Interface review of a minibinder against an oxidized purine nucleoside triphosphate hydrolase

The target was this hydrolase from Negativicoccus succinicivorans: MKPTTLVFVRRDDGAVLLGKKRRGFGVDKWNGFGGKVRSGESLRQAAVRELQEEAGLIAQPEHLVLTGHLQFRFEDHPELNHPATIYIADLYEGLPKPTEEMEPKWFYPNAVPYEEMWSGDHLWLPQLLAGHAIKGMILFAEDQEEIIAFELREVERESLRDDMG

The starting design was a 78-residue minibinder: MSLDEELKRRLREYPALLESIRDLLDGYADVEAQLERIEFRPDTVTVTLRLRRRDGNSIRVVVVRFRNGFITASGERI

The two are predicted to dock like this:
Amino acid sequence: MKPTTLVFVRRDDGAVLLGKKRRGFGVDKWNGFGGKVRSGESLRQAAVRELQEEAGLIAQPEHLVLTGHLQFRFEDHPELNHPATIYIADLYEGLPKPTEEMEPKWFYPNAVPYEEMWSGDHLWLPQLLAGHAIKGMILFAEDQEEIIAFELREVERESLRDDMG
Amino acid sequence: MSLDEELKRRLREYPALLESIRDLLDGYADVEAQLERIEFRPDTVTVTLRLRRRDGNSIRVVVVRFRNGFITASGERI
């Protein structure tokens, strides 16, 4: 199971940047920016690379705030199972721009379009945007929409681990 | 009394727990939620909710727990 990263960019006024995926797994859903970690790449290196590729923003690996570890699991589709390491980026350069992968847009927290995101994001994203560190898992049904089970817990941020540097 | 008003009344000493439950419920746009139980123990408060989808037959039991300053939430379709 290949590790993945996910980055949510925060603006000074509290808005979060989401991208509407234009192709591939999760097309037409809003999400943070991320993807699979490449061979030889650290988690933070993958996170900043994906952010640049998908939204055109430049961030330094050491400025990302590690805020979550989630396991996404899929009934009858174990090939889709993946761990995600989740970061907040509140220090970055540039303006978001559309890419072949994503159409970015800012949302204030009360306007996040959870009905157009992966189901279950409403169970954890509010806590991350409020500054809490989260661990957990979500088990999707075969249709990839219904949630069969979830477990989410707030943790001490120091208990999360990613890159050693 | 609505569920929200009852939760505000019963959990006023546990604002982090109340906020976590309200965030969870706000994200379920098409469910009917019922309070099944609140258990107060010396170091733990546990809230059990039953969620029924308005457009389906599925029922989910959701447990939200405050212990030692931390929130845990879990749910399972039954």
């Amino acid at each position: 199971m290949k590790p993945t990263t996910l980055v949510f960019v925060r603006r000074d006024d509290g808005a979060v940047l989401l991208g509407k995926k234009r192709r591939g797994f999760g097309v037409d859903k809003w999400n943070g920016f991320g993807g699979k970690v490449r061979s030889g790449e650290s988690l933070r290196q993958a996170a900043v690379r994906e952010l640049q590729e998908e939204a055109g923003l430049i961030a330094q690996p050491e400025h990302l705030v590690l805020t979550g570890h989630l396991q996404f699991r899929f009934e009858d589709h174990p090939e889709l199972n993946h761990p995600a390491t989740i970061y907040i980026a509140d220090l970055y350069e540039g303006l978001p721009k559309p890419t072949e992968e994503m159409e970015p847009k800012w949302f204030y927290p009360n306007a996040v379009p959870y009905e157009e995101m992966w189901s279950g994001d409403h169970l954890w994203l509010p806590q991350l945007l409020a500054g809490h560190a989260i661990k957990g898992m979500i088990l999707f049904a075969e249709d990839q929409e219904e949630i069969i089970a979830f477990e989410l817990r707030e943790v001490e941020r120091e208990s999360l681990r990613d890159d050693m540097g | 009394m609505s569920l929200d008003e009852e939760l505000k009344r019963r959990l006023r000493e546990y604002p982090a727990l109340l906020e976590s439950i309200r965030d969870l419920l706000d994200g379920y746009a098409d469910v009917e939620a019922q309070l099944e139980r609140i258990e107060f123990r010396p170091d733990t408060v546990t809230v059990t909710l039953r969620l029924r989808r308005r457009d389906g037959n599925s029922i989910r039991v959701v447990v939200v727990r405050f212990r030692n300053g931390f929130i845990t939430a879990s749910g399972e379709r039954i």

The site comprised a target strand and its flanking loops, from Glu146 to Glu156, and a helix bearing His122, Leu123, Pro126 and Gln127. Throughout, residues numbered above 100 are the target's and the rest are the binder's. The binder's fourth strand paired with the target strand through backbone hydrogen bonds from Ile71, Ala73, Gly75 and Arg77, while Leu24 in its second helix and Tyr28 in the following loop rested against the target helix. All structures were generated by modelling, and effects on binding were predicted from them rather than measured.

The first step put aspartate in place of Ser74 and leucine in place of Glu76, and predicted binding was greatly reduced. Both positions lay on the pairing strand, where Ser74 had rested against Glu151 and Glu76 had only grazed Ile148 and Ala149. Repulsion between the new aspartate and Glu151 was plausible, but the variant could not be placed reliably on the target.

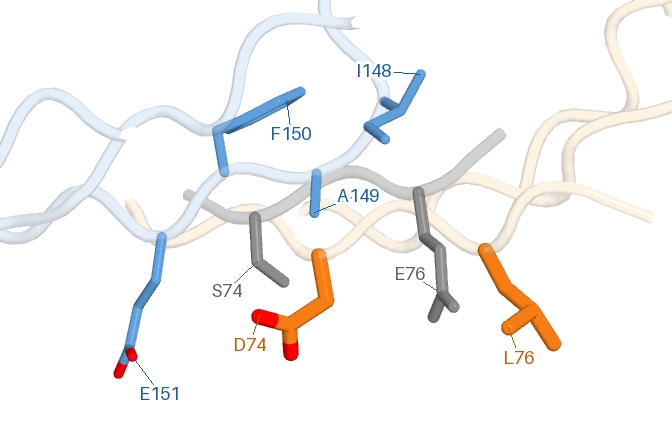
Aspartate in place of Ser74 and leucine in place of Glu76 near Ile148 to Glu151, with old side chains gray, new ones orange and target residues blue. Here and below, any dashes link polar atoms that lie close in one sampled model; a bond that most other predictions lack is treated as absent in the text.

With isoleucine in place of Arg60 and alanine in place of Gly75, the design was a far poorer predicted binder than the start. Arg60, on the third strand, had hydrogen-bonded to the Ile147 backbone, and Gly75 had paired with Phe150. No dependable complex emerged to show which substitution mattered.

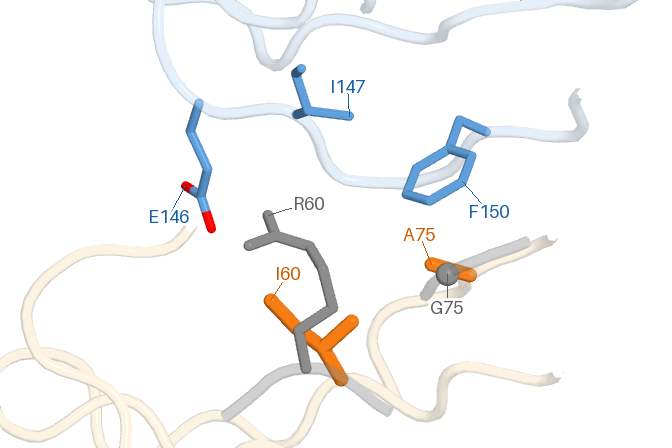
Isoleucine in place of Arg60 and alanine in place of Gly75, with target Glu146, Ile147 and Phe150.

Asparagine in place of Asp23 greatly improved the modelled interface. From the second helix, the aspartate had only brushed His122, Pro126 and Gln127, whereas asparagine settled against Pro126, and Ile71 gained packing with Glu154. A neutral amide is probably easier to shield from water beside a proline than a carboxylate is. This variant became the current lead.

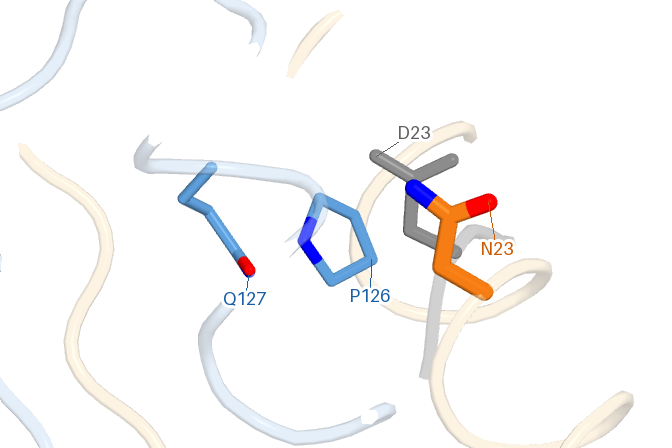
Asparagine in place of Asp23, with target Pro126 and Gln127.

Next came valine in place of Gly27 and serine in place of Asn57, and predicted binding was improved. Glycine had hardly reached His122, but valine lay against both His122 and Leu123. Asn23 added a hydrogen bond to His122, and Leu24 reached Phe150. Position 57 made no lasting contact in either form, so the added nonpolar surface was the likelier cause, though it was not tested alone. Both substitutions were carried into the current lead.

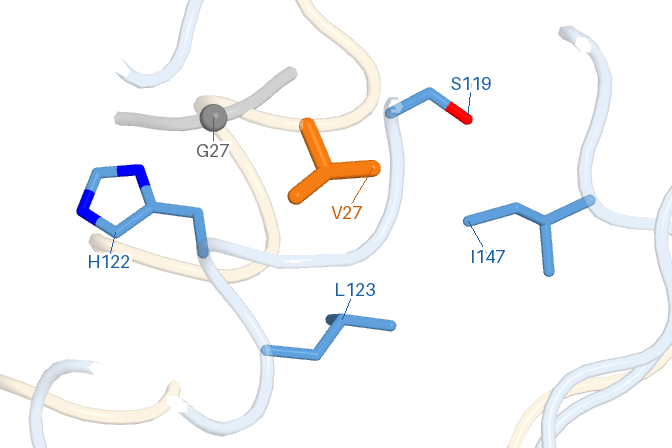
Valine in place of Gly27, with target Ser119, His122, Leu123 and Ile147.

Leucine in place of Ile71 and phenylalanine in place of Ala73 left predicted binding essentially unchanged, and neither was kept. The backbone bonds to Glu154 and Leu152 persisted, although position 71 lost its packing on Glu154 and the new ring found no steady partner. These positions appeared to contribute largely through their main chain.

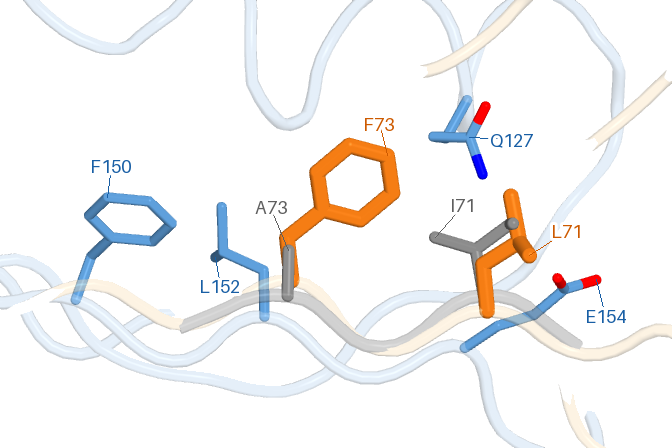
Leucine in place of Ile71 and phenylalanine in place of Ala73, with target Leu152 and Glu154.

Phenylalanine in place of Leu24 was disfavored by the calculation. The ring touched Leu123 and Phe150 as leucine had, but Asn23 and Asp26 both lost hold of His122. The extra bulk may have nudged the binder's helix away from the target's.

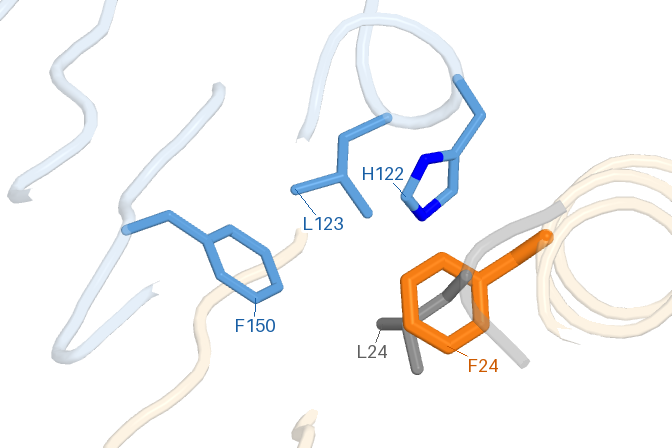
Phenylalanine in place of Leu24, with target His122, Leu123 and Phe150.

Leucine in place of Ser74 together with valine in place of Glu76 was computed to be about neutral, and the current lead stood. Leucine leaned on Glu151 just as serine had, and position 76 stayed at the fringe of Ile148 and Ala149. Nonpolar side chains here seemed to find little new to cover.

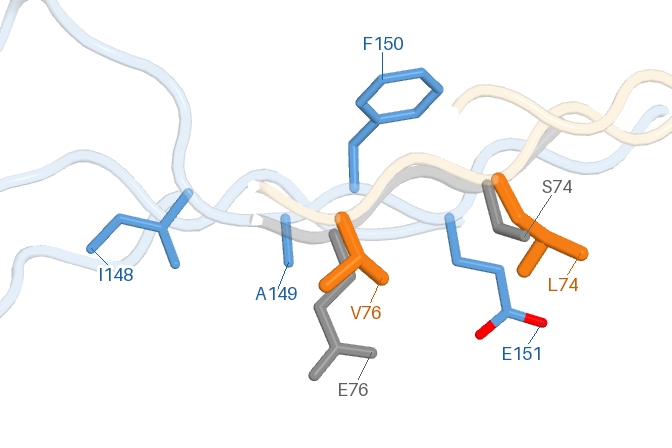
Leucine in place of Ser74 and valine in place of Glu76, with target Ile148 to Glu151.

Asparagine in place of both Asp26 and Ile71 gave a poorer predicted binder. Position 26 no longer met His122, and Asn23 lost that residue too. Position 71 kept its backbone bonds to Glu154 but not its packing. Leucine had shed the same packing without evident cost, so the cause may instead have been the polarity of Asn71 or the loss of the aspartate.

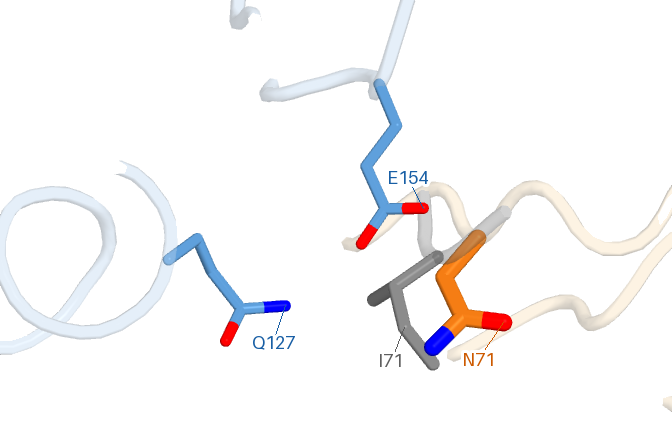
Asparagine in place of Ile71, with target Gln127 and Glu154.

With alanine in place of Gly75 as the only substitution, the modelled interface deteriorated sharply. The backbone bond to Phe150 survived and the new methyl group pressed on that residue, but Leu24 left Leu123 and the Asn23 side chain left His122. There was apparently no room for even a small side chain without disturbing the helix contacts, which could also account for the second step.

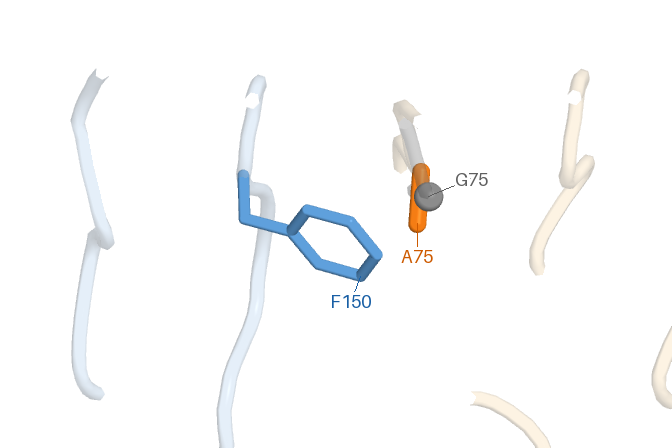
Alanine in place of Gly75, with target Phe150.

Isoleucine in place of Arg60 and methionine in place of Gly75 were computed to be highly unfavorable. Isoleucine gave up the arginine's salt bridge to Glu146 and its hydrogen bond to Ile147. Methionine spread across Ile147 to Phe150, yet Arg77 lost its backbone bond to Ile148, suggesting that the added bulk pried open the end of the strand pair.

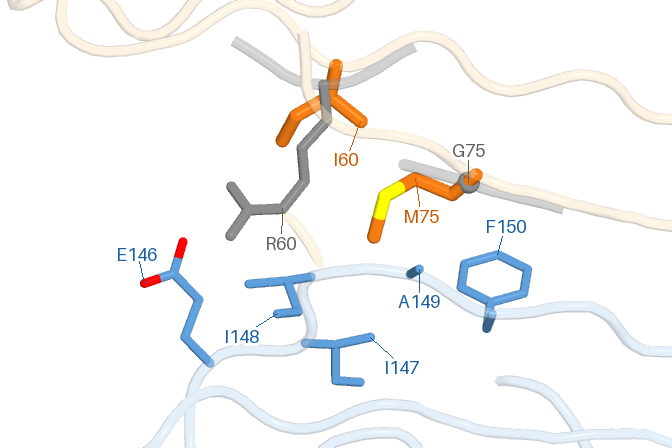
Isoleucine in place of Arg60 and methionine in place of Gly75, with target Glu146 to Phe150.

Predicted binding was about the same with leucine in place of Glu76, which was not retained. Like glutamate, it merely skimmed Ile148 and Ala149. This tolerance pointed to Asp74 as the liability in the first step, although that pair had been tried on the starting design.

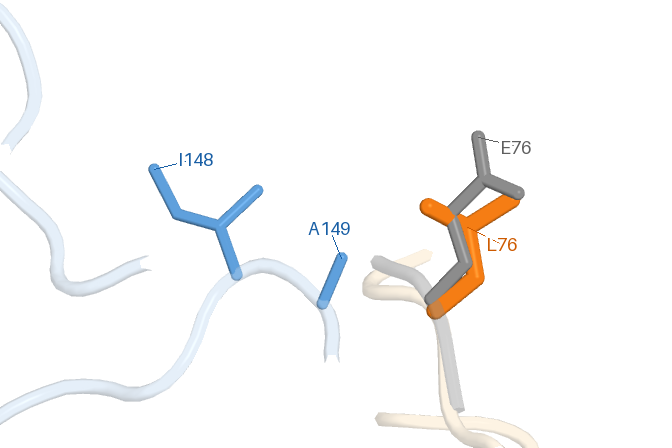
Leucine in place of Glu76, with target Ile148 and Ala149.

Phenylalanine in place of Leu24, now with asparagine in place of Phe70, was strongly disfavored by the calculation. Phe70 had covered Glu154, Val155 and Glu156 at one end of the strand pair, and asparagine scarcely reached them. Position 24 kept Leu123 but lost Phe150. Since Phe24 alone had cost less, removing the ring at 70 probably added to the damage.

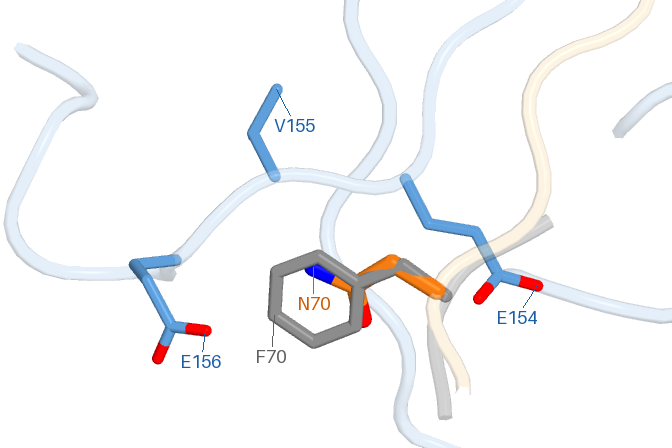
Asparagine in place of Phe70, with target Glu154, Val155 and Glu156.

Arginine in place of Leu24 and glutamate in place of Arg53 greatly reduced predicted binding. The binder shifted on the target, position 24 lost its close fit with Leu123 and Phe150, and position 53, on the second strand, lost its faint contact with Glu146. A charge on that nonpolar patch and an acid near Glu146 could each have contributed.

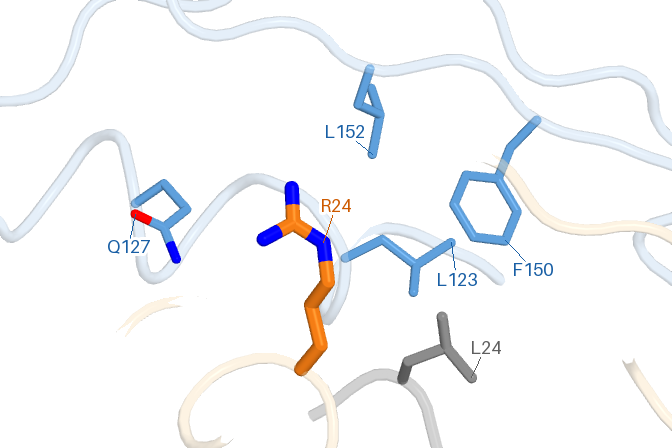
Arginine in place of Leu24, with target Leu123, Gln127, Phe150 and Leu152.

Glutamate in place of both Phe70 and Thr72 produced a much poorer predicted binder. Glu70 made only glancing contact where the ring had lain. Glu72 still met Arg153 but also came close to the like charge of Glu151. This acidic stretch of the target probably accommodated further negative charge badly.

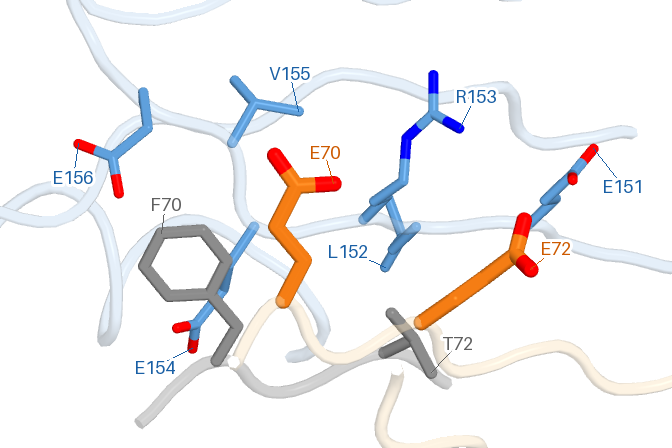
Glutamate in place of Phe70 and Thr72, with target Glu151 to Glu156.

Methionine in place of Arg60 with tyrosine in place of Gly75 was computed to be very unfavorable. The variant had no trustworthy placement, so its contacts were unknown. Methionine could not have replaced the salt bridge to Glu146, and tyrosine was unlikely to fit opposite Phe150 where alanine had not.

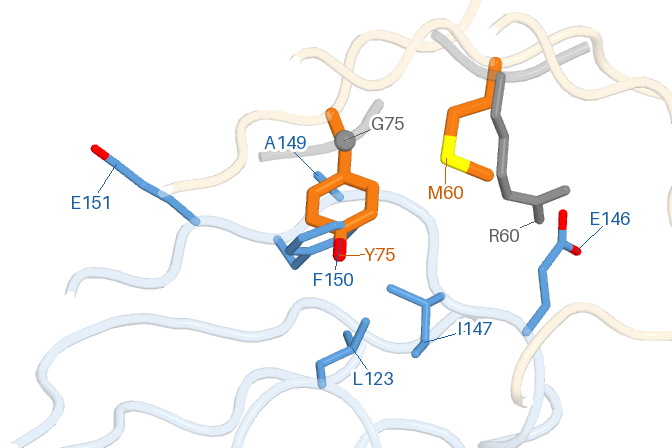
Methionine in place of Arg60 and tyrosine in place of Gly75, overlaid on the current lead's pose near target Glu146, Ile147 and Phe150.

When lysine in place of Arg60 accompanied tyrosine in place of Gly75, predicted binding was again greatly reduced. No reliable complex was obtained even with a positive charge still available for Glu146, consistent with crowding at position 75 being the main problem.

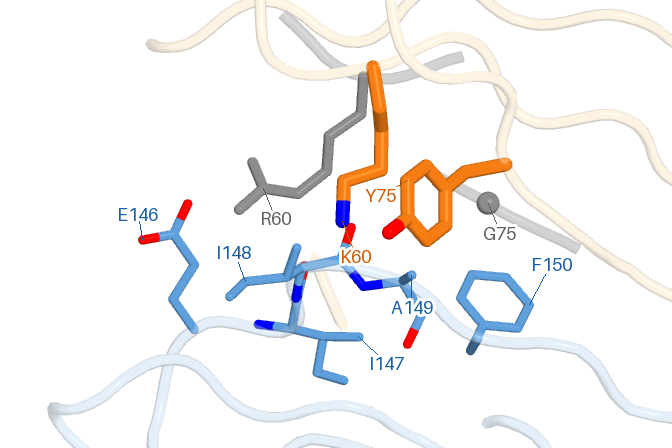
Lysine in place of Arg60 and tyrosine in place of Gly75, overlaid on the current lead's pose near target Glu146 to Phe150.

Leucine in place of Phe70 made the modelled interface deteriorate. It held Glu154 and Val155 but fell short of Glu156, and Arg60 lost its links to Glu146 and Ile147. Hydrophobicity alone seemed insufficient here without the breadth of the ring.

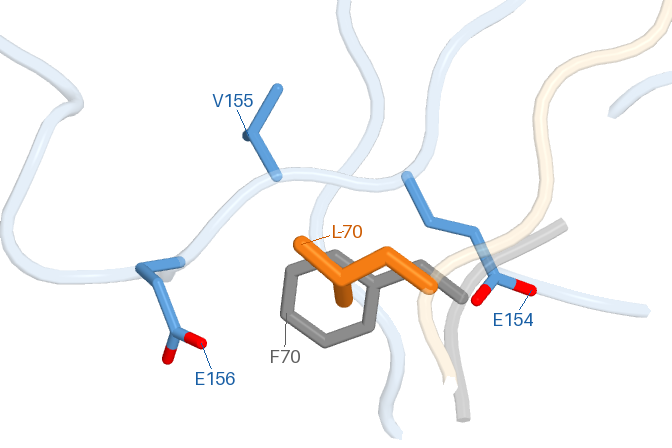
Leucine in place of Phe70, with target Glu154, Val155 and Glu156.

Arginine in place of Ser20 and valine in place of Leu24 gave a far better predicted binder. Serine had made no steady contact, whereas arginine stretched from the second helix to lie against Gln127 and hydrogen-bond to the Leu123 backbone. Valine kept Leu123 and released Phe150. Arg60 let go of Glu146 and Ile147, while Arg53 met the former and Tyr28 bonded to the backbone of the latter. The arginine's reach and the valine's compactness may both have helped, but they were not tested separately. Both were kept.

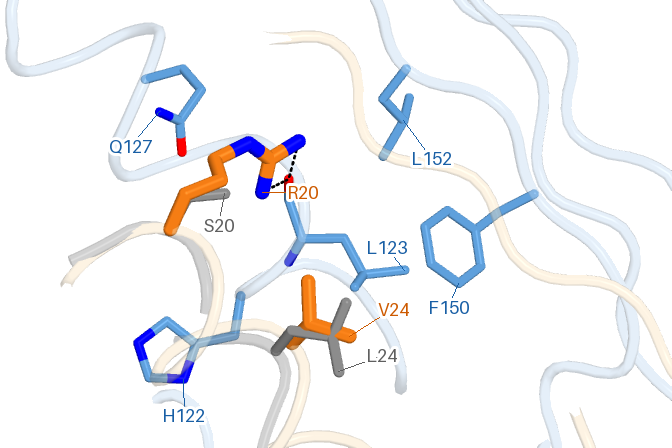
Arginine in place of Ser20 and valine in place of Leu24, with target Leu123, Gln127 and Phe150.

That variant, carrying Arg20, Asn23, Val24, Val27 and Ser57, was the best overall and was predicted to bind far better than the start: MSLDEELKRRLREYPALLERIRNVLDVYADVEAQLERIEFRPDTVTVTLRLRRRDGSSIRVVVVRFRNGFITASGERI

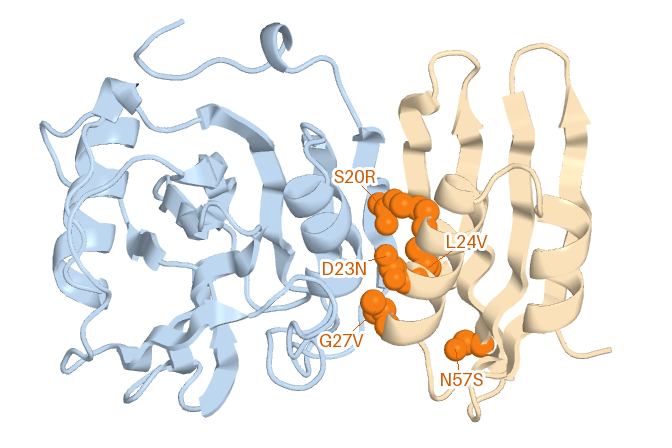
The final complex, with the target pale blue, the binder pale orange and side chains that differ from the start as orange spheres.

Overall, the predictions favored a binder strand paired with target Ile148, Phe150, Leu152 and Glu154, with glycine at 75 and phenylalanine at 70. In the best design, Arg53 and Arg77 formed salt bridges with Glu146; Arg60 was never varied alone, so its importance remained open. The nonpolar replacements tried at 71, 73, 74 and 76 were tolerated without benefit.

The computed gains came with changes facing the target helix: a neutral amide at 23 and, each as part of a pair, compact nonpolar side chains at 24 and 27 and a long hydrogen-bond donor at 20, with Asp26 retained beside His122. The predictions argued against any side chain at 75, a smaller residue at 70 and an aromatic ring at 24. Less directly, they also disfavored a charge at 24 and added acids facing Glu146, Glu151, Glu154 or Glu156.